# Refining a nanobody against adenylyl-sulfate kinase

The starting design is a 116-residue nanobody modelled against a patch of loops and helices on adenylyl-sulfate kinase from the Terrabacteria group.

Target: MSNGLTVWFTGLPSSGKTTIAHALEKRLLDAGLRVEVLDGDVVRTHLTKGLGFSKEDRDENIRRIGFVADLLSRNGVIVICSAISPYRAIRDEVRELHDGRFLEVYVSTPVDVCAKRDVKGLYAKQKAGEMNGLTGVDDPYEPPLTPEVVVPTHEQTLDESVETVWRALHS

Starting nanobody: EVQLVESGGGLVQPGRSLTLSCAASGFTFSYGVTGWYRQAPGKQRELVAAINSGVTKYADSVKGRFTISRDNAKNSIYLQMNSLRPEDTALYYCAALSLKDDVIYWGQGTQVTVSS

All structures and binding effects here are computed, so treat them as plausible estimates rather than measurements. Numbering is sequential along each chain, and residues belong to the nanobody unless marked as the target's.

Target Phe53 sits among Val33, Tyr37, Leu47, Ala50, Ala95, Leu97 and Ile104. In CDR2, Asn52 hydrogen bonds to the backbone of target Thr48 and Leu51. In CDR3, Asp101 and Asp102 form salt bridges with target Lys120 and Arg58, respectively, while Val103 through Trp106 lie along the target loop around Met131.

## Round 1

Asn52 to Asp with Leu99 to Met is predicted to be strongly deleterious. The variant has no reliable pose, so its contacts are unknown. Asp lacks the amide hydrogens of Asn52, which may cost its bonds to the target backbone, though replacing Leu99 against target Thr48 and Asn61 could also matter.

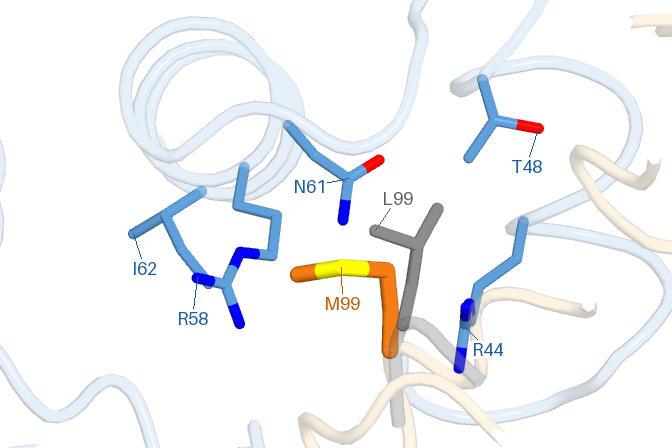
Leu99 to Met near target Thr48, Arg58 and Asn61, with the old side chain gray, the new one orange and target residues blue. Each close-up shows one of several predicted models, with close polar atoms joined by dashes; only those that persist from model to model count as bonds in the text.

## Round 2

In CDR3, Leu97 to Ile and Leu99 to Tyr are together predicted to be neutral. Ile97 still rests against target Phe53 and Arg58. Tyr99 adds contacts with target Leu51 and Arg58 and a hydrogen bond to the backbone of target Gly52. These bring no net advantage, and the starting sequence remains the working design.

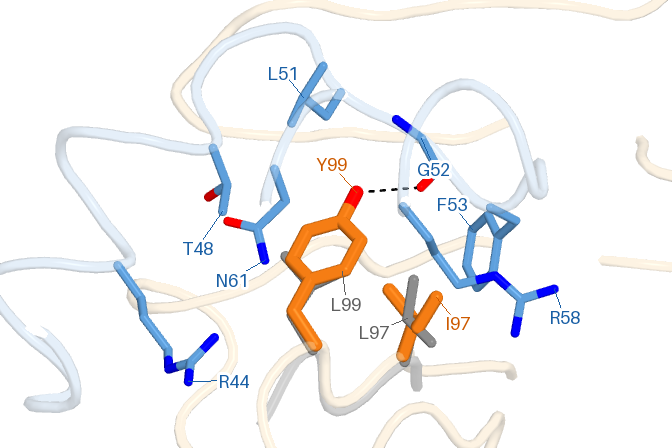
Leu99 to Tyr and Leu97 to Ile beside target Leu51, Gly52, Phe53 and Arg58.

## Round 3

For Tyr31 to Ile with Asp102 to Asn, the predicted effect is beneficial. Ile31 in CDR1 keeps the contact with target Asp41. Asn102 trades the salt bridge to target Arg58 for a hydrogen bond and touches target Ile84. Nearby, Lys100 gains a backbone hydrogen bond with target Ile84, and Leu99 reaches target Arg58, suggesting a better seated CDR3. Both mutations enter the working design.

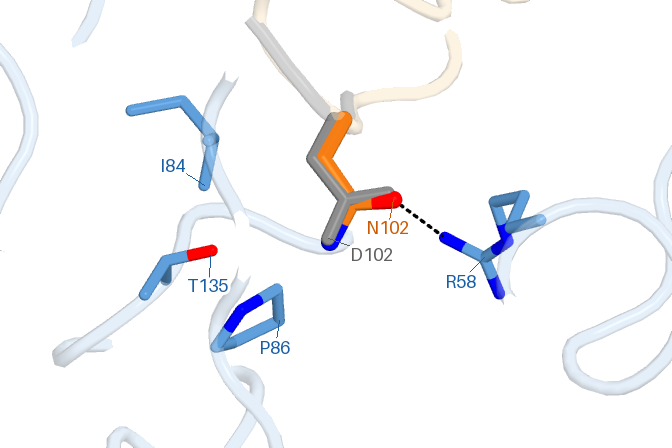
Asp102 to Asn among target Arg58, Ile84 and Pro86.

## Round 4

Combining Leu97 to Trp with Val103 to His is predicted to be highly deleterious. No dependable pose emerges. Tryptophan may be too bulky for leucine's place against target Phe53 and Arg58, and polar histidine may suit target Met131 and Leu134 less well than valine does.

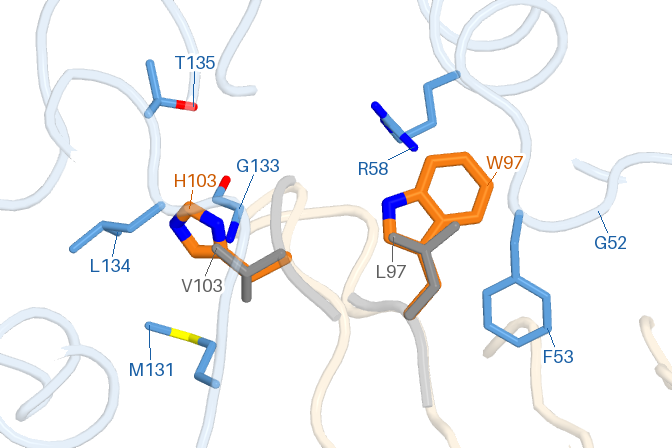
Val103 to His and Leu97 to Trp with target Phe53, Arg58, Met131 and Leu134.

## Round 5

Ser53 to Arg plus Leu99 to Ile is predicted to be deleterious. In CDR2, Arg53 gives up serine's contact with target Lys49 and bonds to the backbone of target Thr45. Ile99 loses target Arg58, and the backbone bond from Lys100 to target Ile84 disappears. Isoleucine's early branching may fit this site poorly.

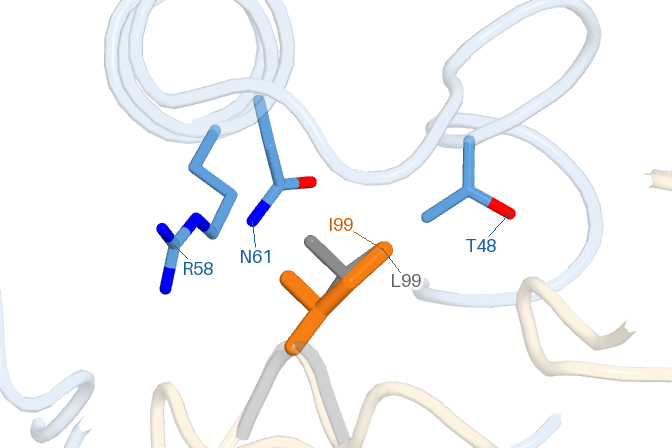
Leu99 to Ile beside target Thr48, Arg58 and Asn61.

## Round 6

Two CDR3 mutations, Ala96 to Ile and Ile104 to Lys, are predicted to be strongly deleterious as a pair. The variant cannot be placed with confidence. Ile104 normally lies against target Phe53, so lysine would probably bring a charge into a hydrophobic cluster. Ala96 only grazes that ring and may have little room to grow.

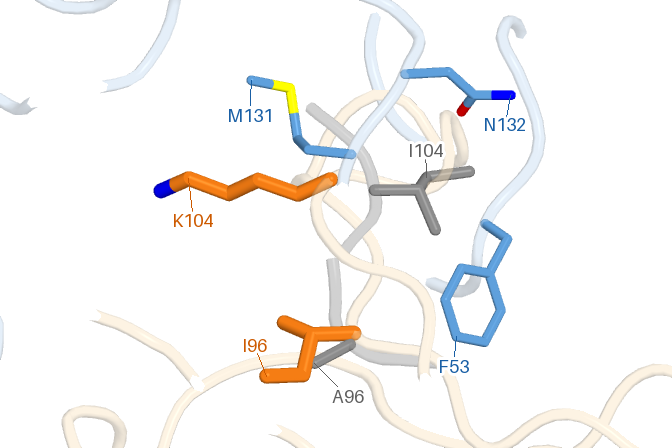
Ile104 to Lys and Ala96 to Ile, overlaid on the earlier pose, near target Phe53, Met131 and Asn132.

## Round 7

The prediction for Leu97 to Thr with Lys100 to Asp is strongly deleterious. The smaller Thr97 keeps target Phe53 but loses target Arg58. Asp100 replaces the like-charge approach to target Arg44 with a salt bridge, yet loses the backbone bond to target Ile84. Glu1 also loses its salt bridge to target Lys125. Packing and backbone fit may outweigh local charge matching here.

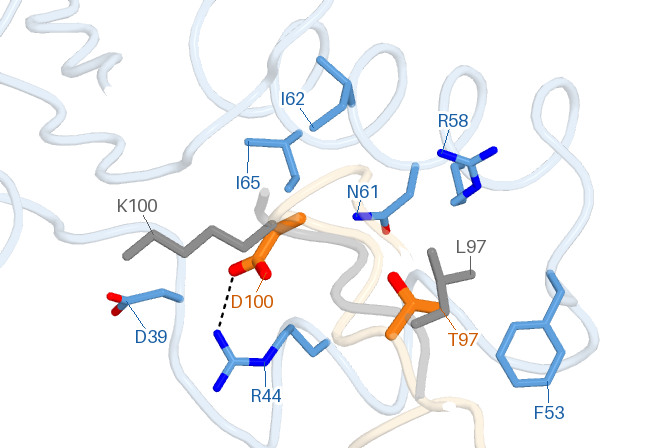
Lys100 to Asp and Leu97 to Thr near target Arg44, Phe53 and Arg58, with the old binder overlaid on the new pose.

## Round 8

Leu97 to Ile, now paired with Asn102 to Ser, is predicted to be highly deleterious. There is no trustworthy pose to inspect. Since Ile97 is tolerated alongside Tyr99 in round 2, suspicion falls on serine, which may be too short to engage target Arg58 and Ile84 as asparagine does.

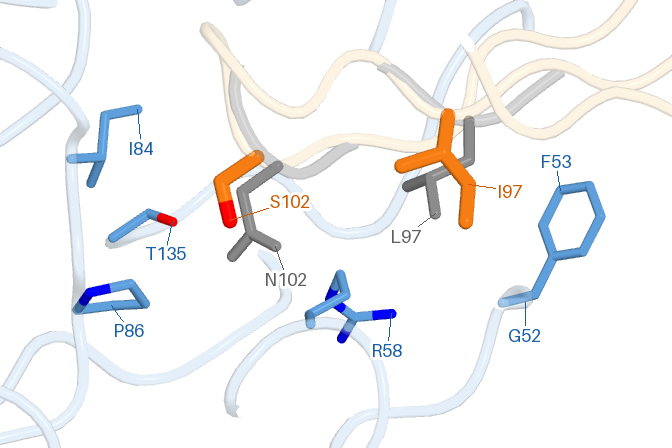
Asn102 to Ser and Leu97 to Ile with target Phe53, Arg58 and Ile84.

## Round 9

Together, Thr34 to Leu and Asn102 to Gln are predicted to be deleterious. Position 34 in CDR1 only brushes target Phe53 either way. Gln102 touches target Pro86 but gives up target Arg58 and Ile84, and Lys100 loses its backbone bond. One extra methylene seems to misplace the amide.

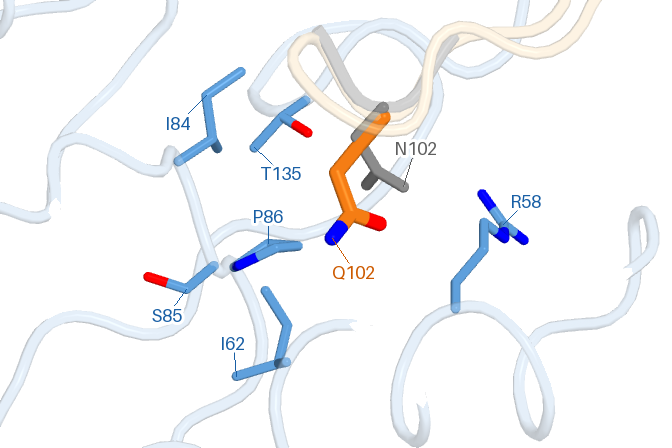
Asn102 to Gln among target Arg58, Ile84 and Pro86.

## Round 10

Leu99 to Phe with Asp101 to Glu is predicted to be beneficial. Phe99 retains target Thr48, Arg58 and Asn61 and adds target Leu51, which Val33 ceases to touch. Glu101 preserves the salt bridge to target Lys120 and the contact with target Leu122. The ring plausibly fills its site better, although the longer acid may contribute. Both mutations are carried forward.

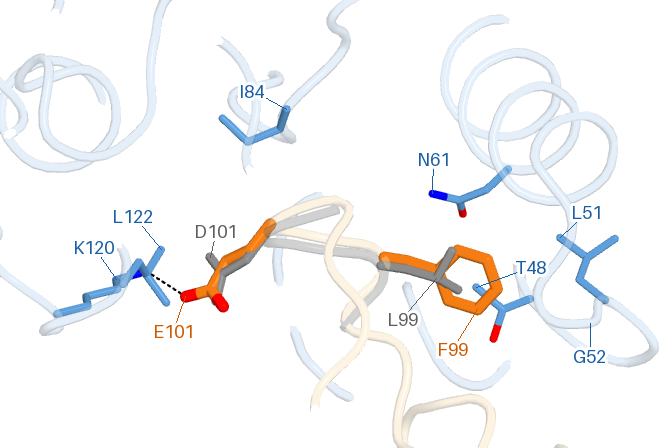
Leu99 to Phe and Asp101 to Glu with target Thr48, Leu51, Asn61, Lys120 and Leu122.

## Round 11

Reverting Ile31 to Tyr while mutating Asn102 to Phe is predicted to be deleterious. Position 31 still meets target Asp41. Phe102 spreads over target Arg58, Ile62, Ile84 and Pro86, but can hydrogen bond to the arginine only through its backbone. Broader packing apparently does not substitute for a small polar side chain.

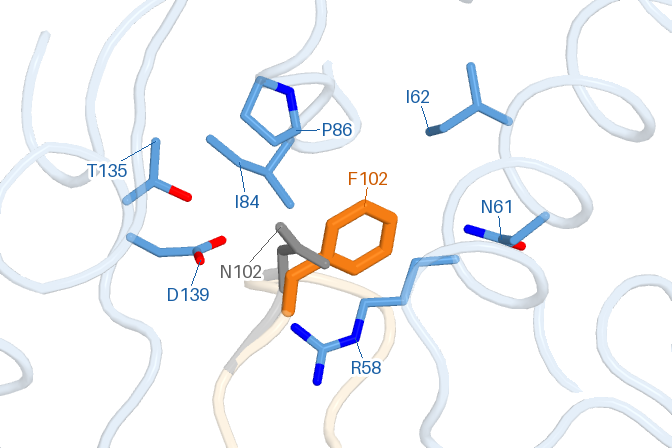
Asn102 to Phe among target Arg58, Ile62, Ile84 and Pro86.

## Round 12

With Ile31 to Pro and Ser53 to Asp, the predicted effect is neutral. Pro31 leaves target Asp41 for target Arg44 and Thr45, its backbone bonding to the arginine. Asp53 gains a salt bridge to target Lys49. Losses elsewhere, including Val55 against target Gly50, may offset these gains. Neither mutation is kept.

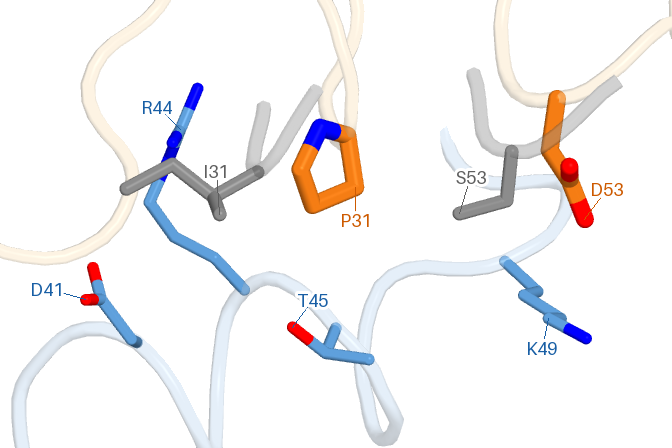
Ile31 to Pro and Ser53 to Asp beside target Asp41, Arg44, Thr45 and Lys49.

## Round 13

Two reversions, Glu101 to Asp and Asn102 to Asp, are jointly predicted to be deleterious. Position 101 keeps its partners. Asp102 recovers the salt bridge to target Arg58 but loses target Ile84 and Pro86, and the Lys100 backbone bond goes too. This mirrors round 3, suggesting that loop seating matters more than this ion pair.

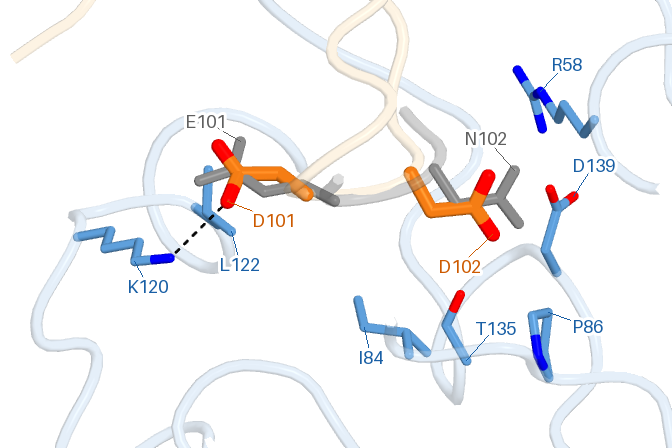
Asn102 to Asp and Glu101 to Asp with target Arg58, Ile84, Pro86 and Lys120.

## Round 14

Gly35 to Phe alongside Ser53 to Thr is predicted to be strongly deleterious. No convincing pose results. Threonine is a modest change beside target Lys49, so the likelier cause is position 35 in CDR1, where a ring replacing glycine could crowd out target Phe53.

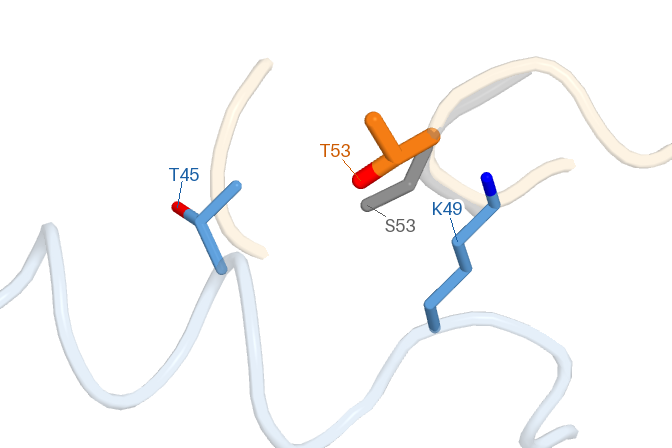
Ser53 to Thr, overlaid on the earlier pose, near target Thr45 and Lys49.

## Round 15

For Ser30 to Tyr and Val103 to Leu, the prediction is deleterious. Position 30 in CDR1 makes no consistent contact in either form. Leu103 keeps target Met131 but loses target Leu134, Ile104 loses its backbone bond to target Asn132, and Asn102 leaves target Ile84. The longer side chain may nudge CDR3 out of alignment.

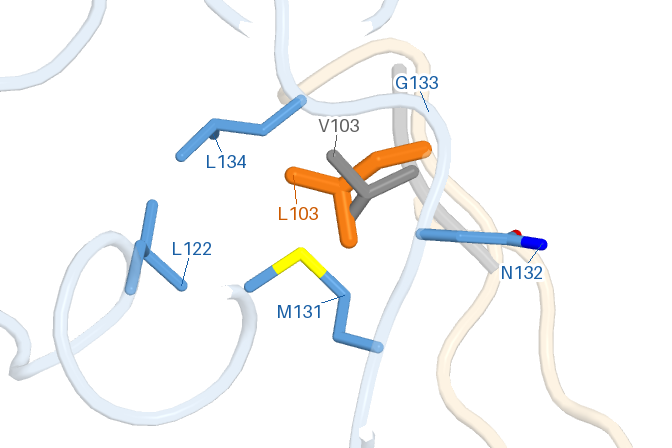
Val103 to Leu beside target Met131, Asn132 and Leu134.

## Round 16

Pairing Thr34 to Ser with Ser98 to Asp is predicted to be beneficial. Their own contacts do not explain why: position 34 still only skims target Phe53, and position 98 in CDR3 has no stable target partner. The effect may be indirect, as Ile31 gains target Arg44 and Asn52 gains target Lys49 and Gly50. The working design takes both mutations.

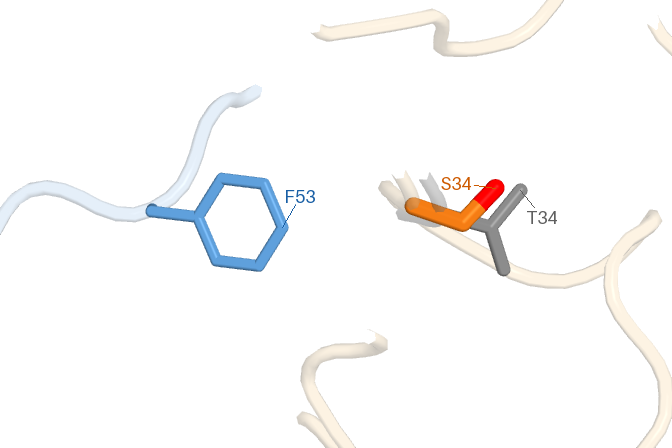
Thr34 to Ser near target Phe53.

## Round 17

Ser53 to Asn with Ile104 to Leu is predicted to be neutral. Asn53 keeps target Lys49 and adds a bond to the backbone of target Thr45, while Ile31 loses target Arg44. Leu104 preserves both the packing against target Phe53 and the backbone bond with target Asn132. The working design is unchanged.

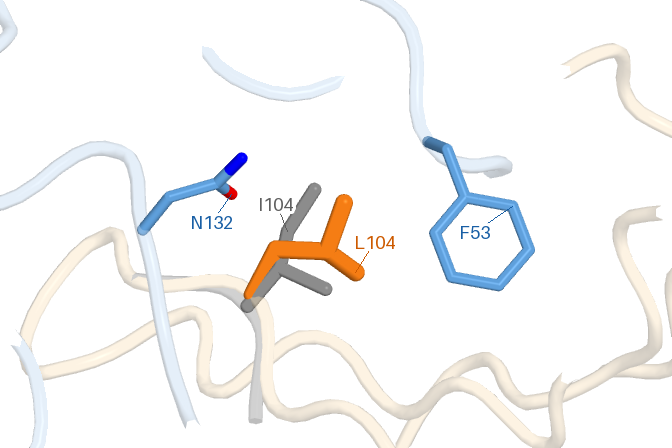
Ile104 to Leu with target Phe53 and Asn132.

## The final design

The best design comes from round 16 and carries Tyr31 to Ile, Thr34 to Ser, Ser98 to Asp, Leu99 to Phe, Asp101 to Glu and Asp102 to Asn. It is predicted to be far better than the start, with moderate confidence in its modelled interface. Because the mutations arrive in pairs, none earns credit alone.

Final nanobody: EVQLVESGGGLVQPGRSLTLSCAASGFTFSIGVSGWYRQAPGKQRELVAAINSGVTKYADSVKGRFTISRDNAKNSIYLQMNSLRPEDTALYYCAALDFKENVIYWGQGTQVTVSS

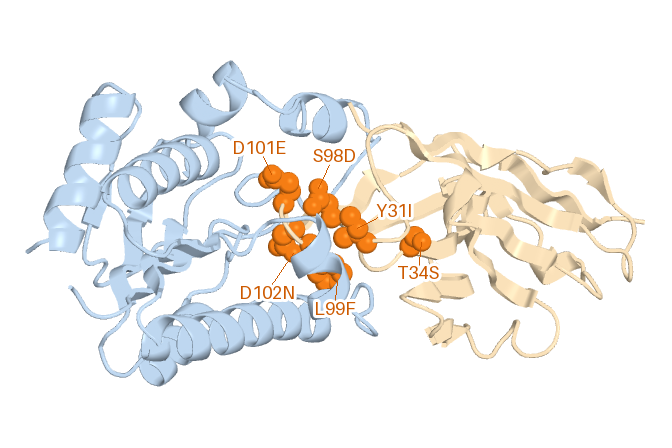
The final complex, with the target pale blue, the nanobody pale orange and side chains that differ from the start as orange spheres.

## What this target wants

The predictions favor a hydrophobic pocket around target Phe53, built from Val33, Tyr37, Leu47, Ala50, Ala95 and medium aliphatic side chains at 97 and 104. Designs adding bulk at 35, 96 or 97, threonine at 97 or a charge at 104 fare much worse.

Along CDR3, they favor phenylalanine at 99 against target Thr48, Leu51, Arg58 and Asn61, glutamate at 101 facing target Lys120, and compact valine at 103 against target Met131 and Leu134. At 102 they prefer asparagine, a neutral amide reaching target Arg58 and Ile84. Designs with Asp, Ser, Gln or Phe there all do worse.

They also favor keeping hydrogen bonds to the target backbone: Asn52 with target Thr48 and Leu51, Lys100 with target Ile84, and Ile104 with target Asn132. Positions 31 and 53 appear more permissive. Avoid trading those backbone bonds for a salt bridge, since extra contacts alone do not reliably improve predicted binding.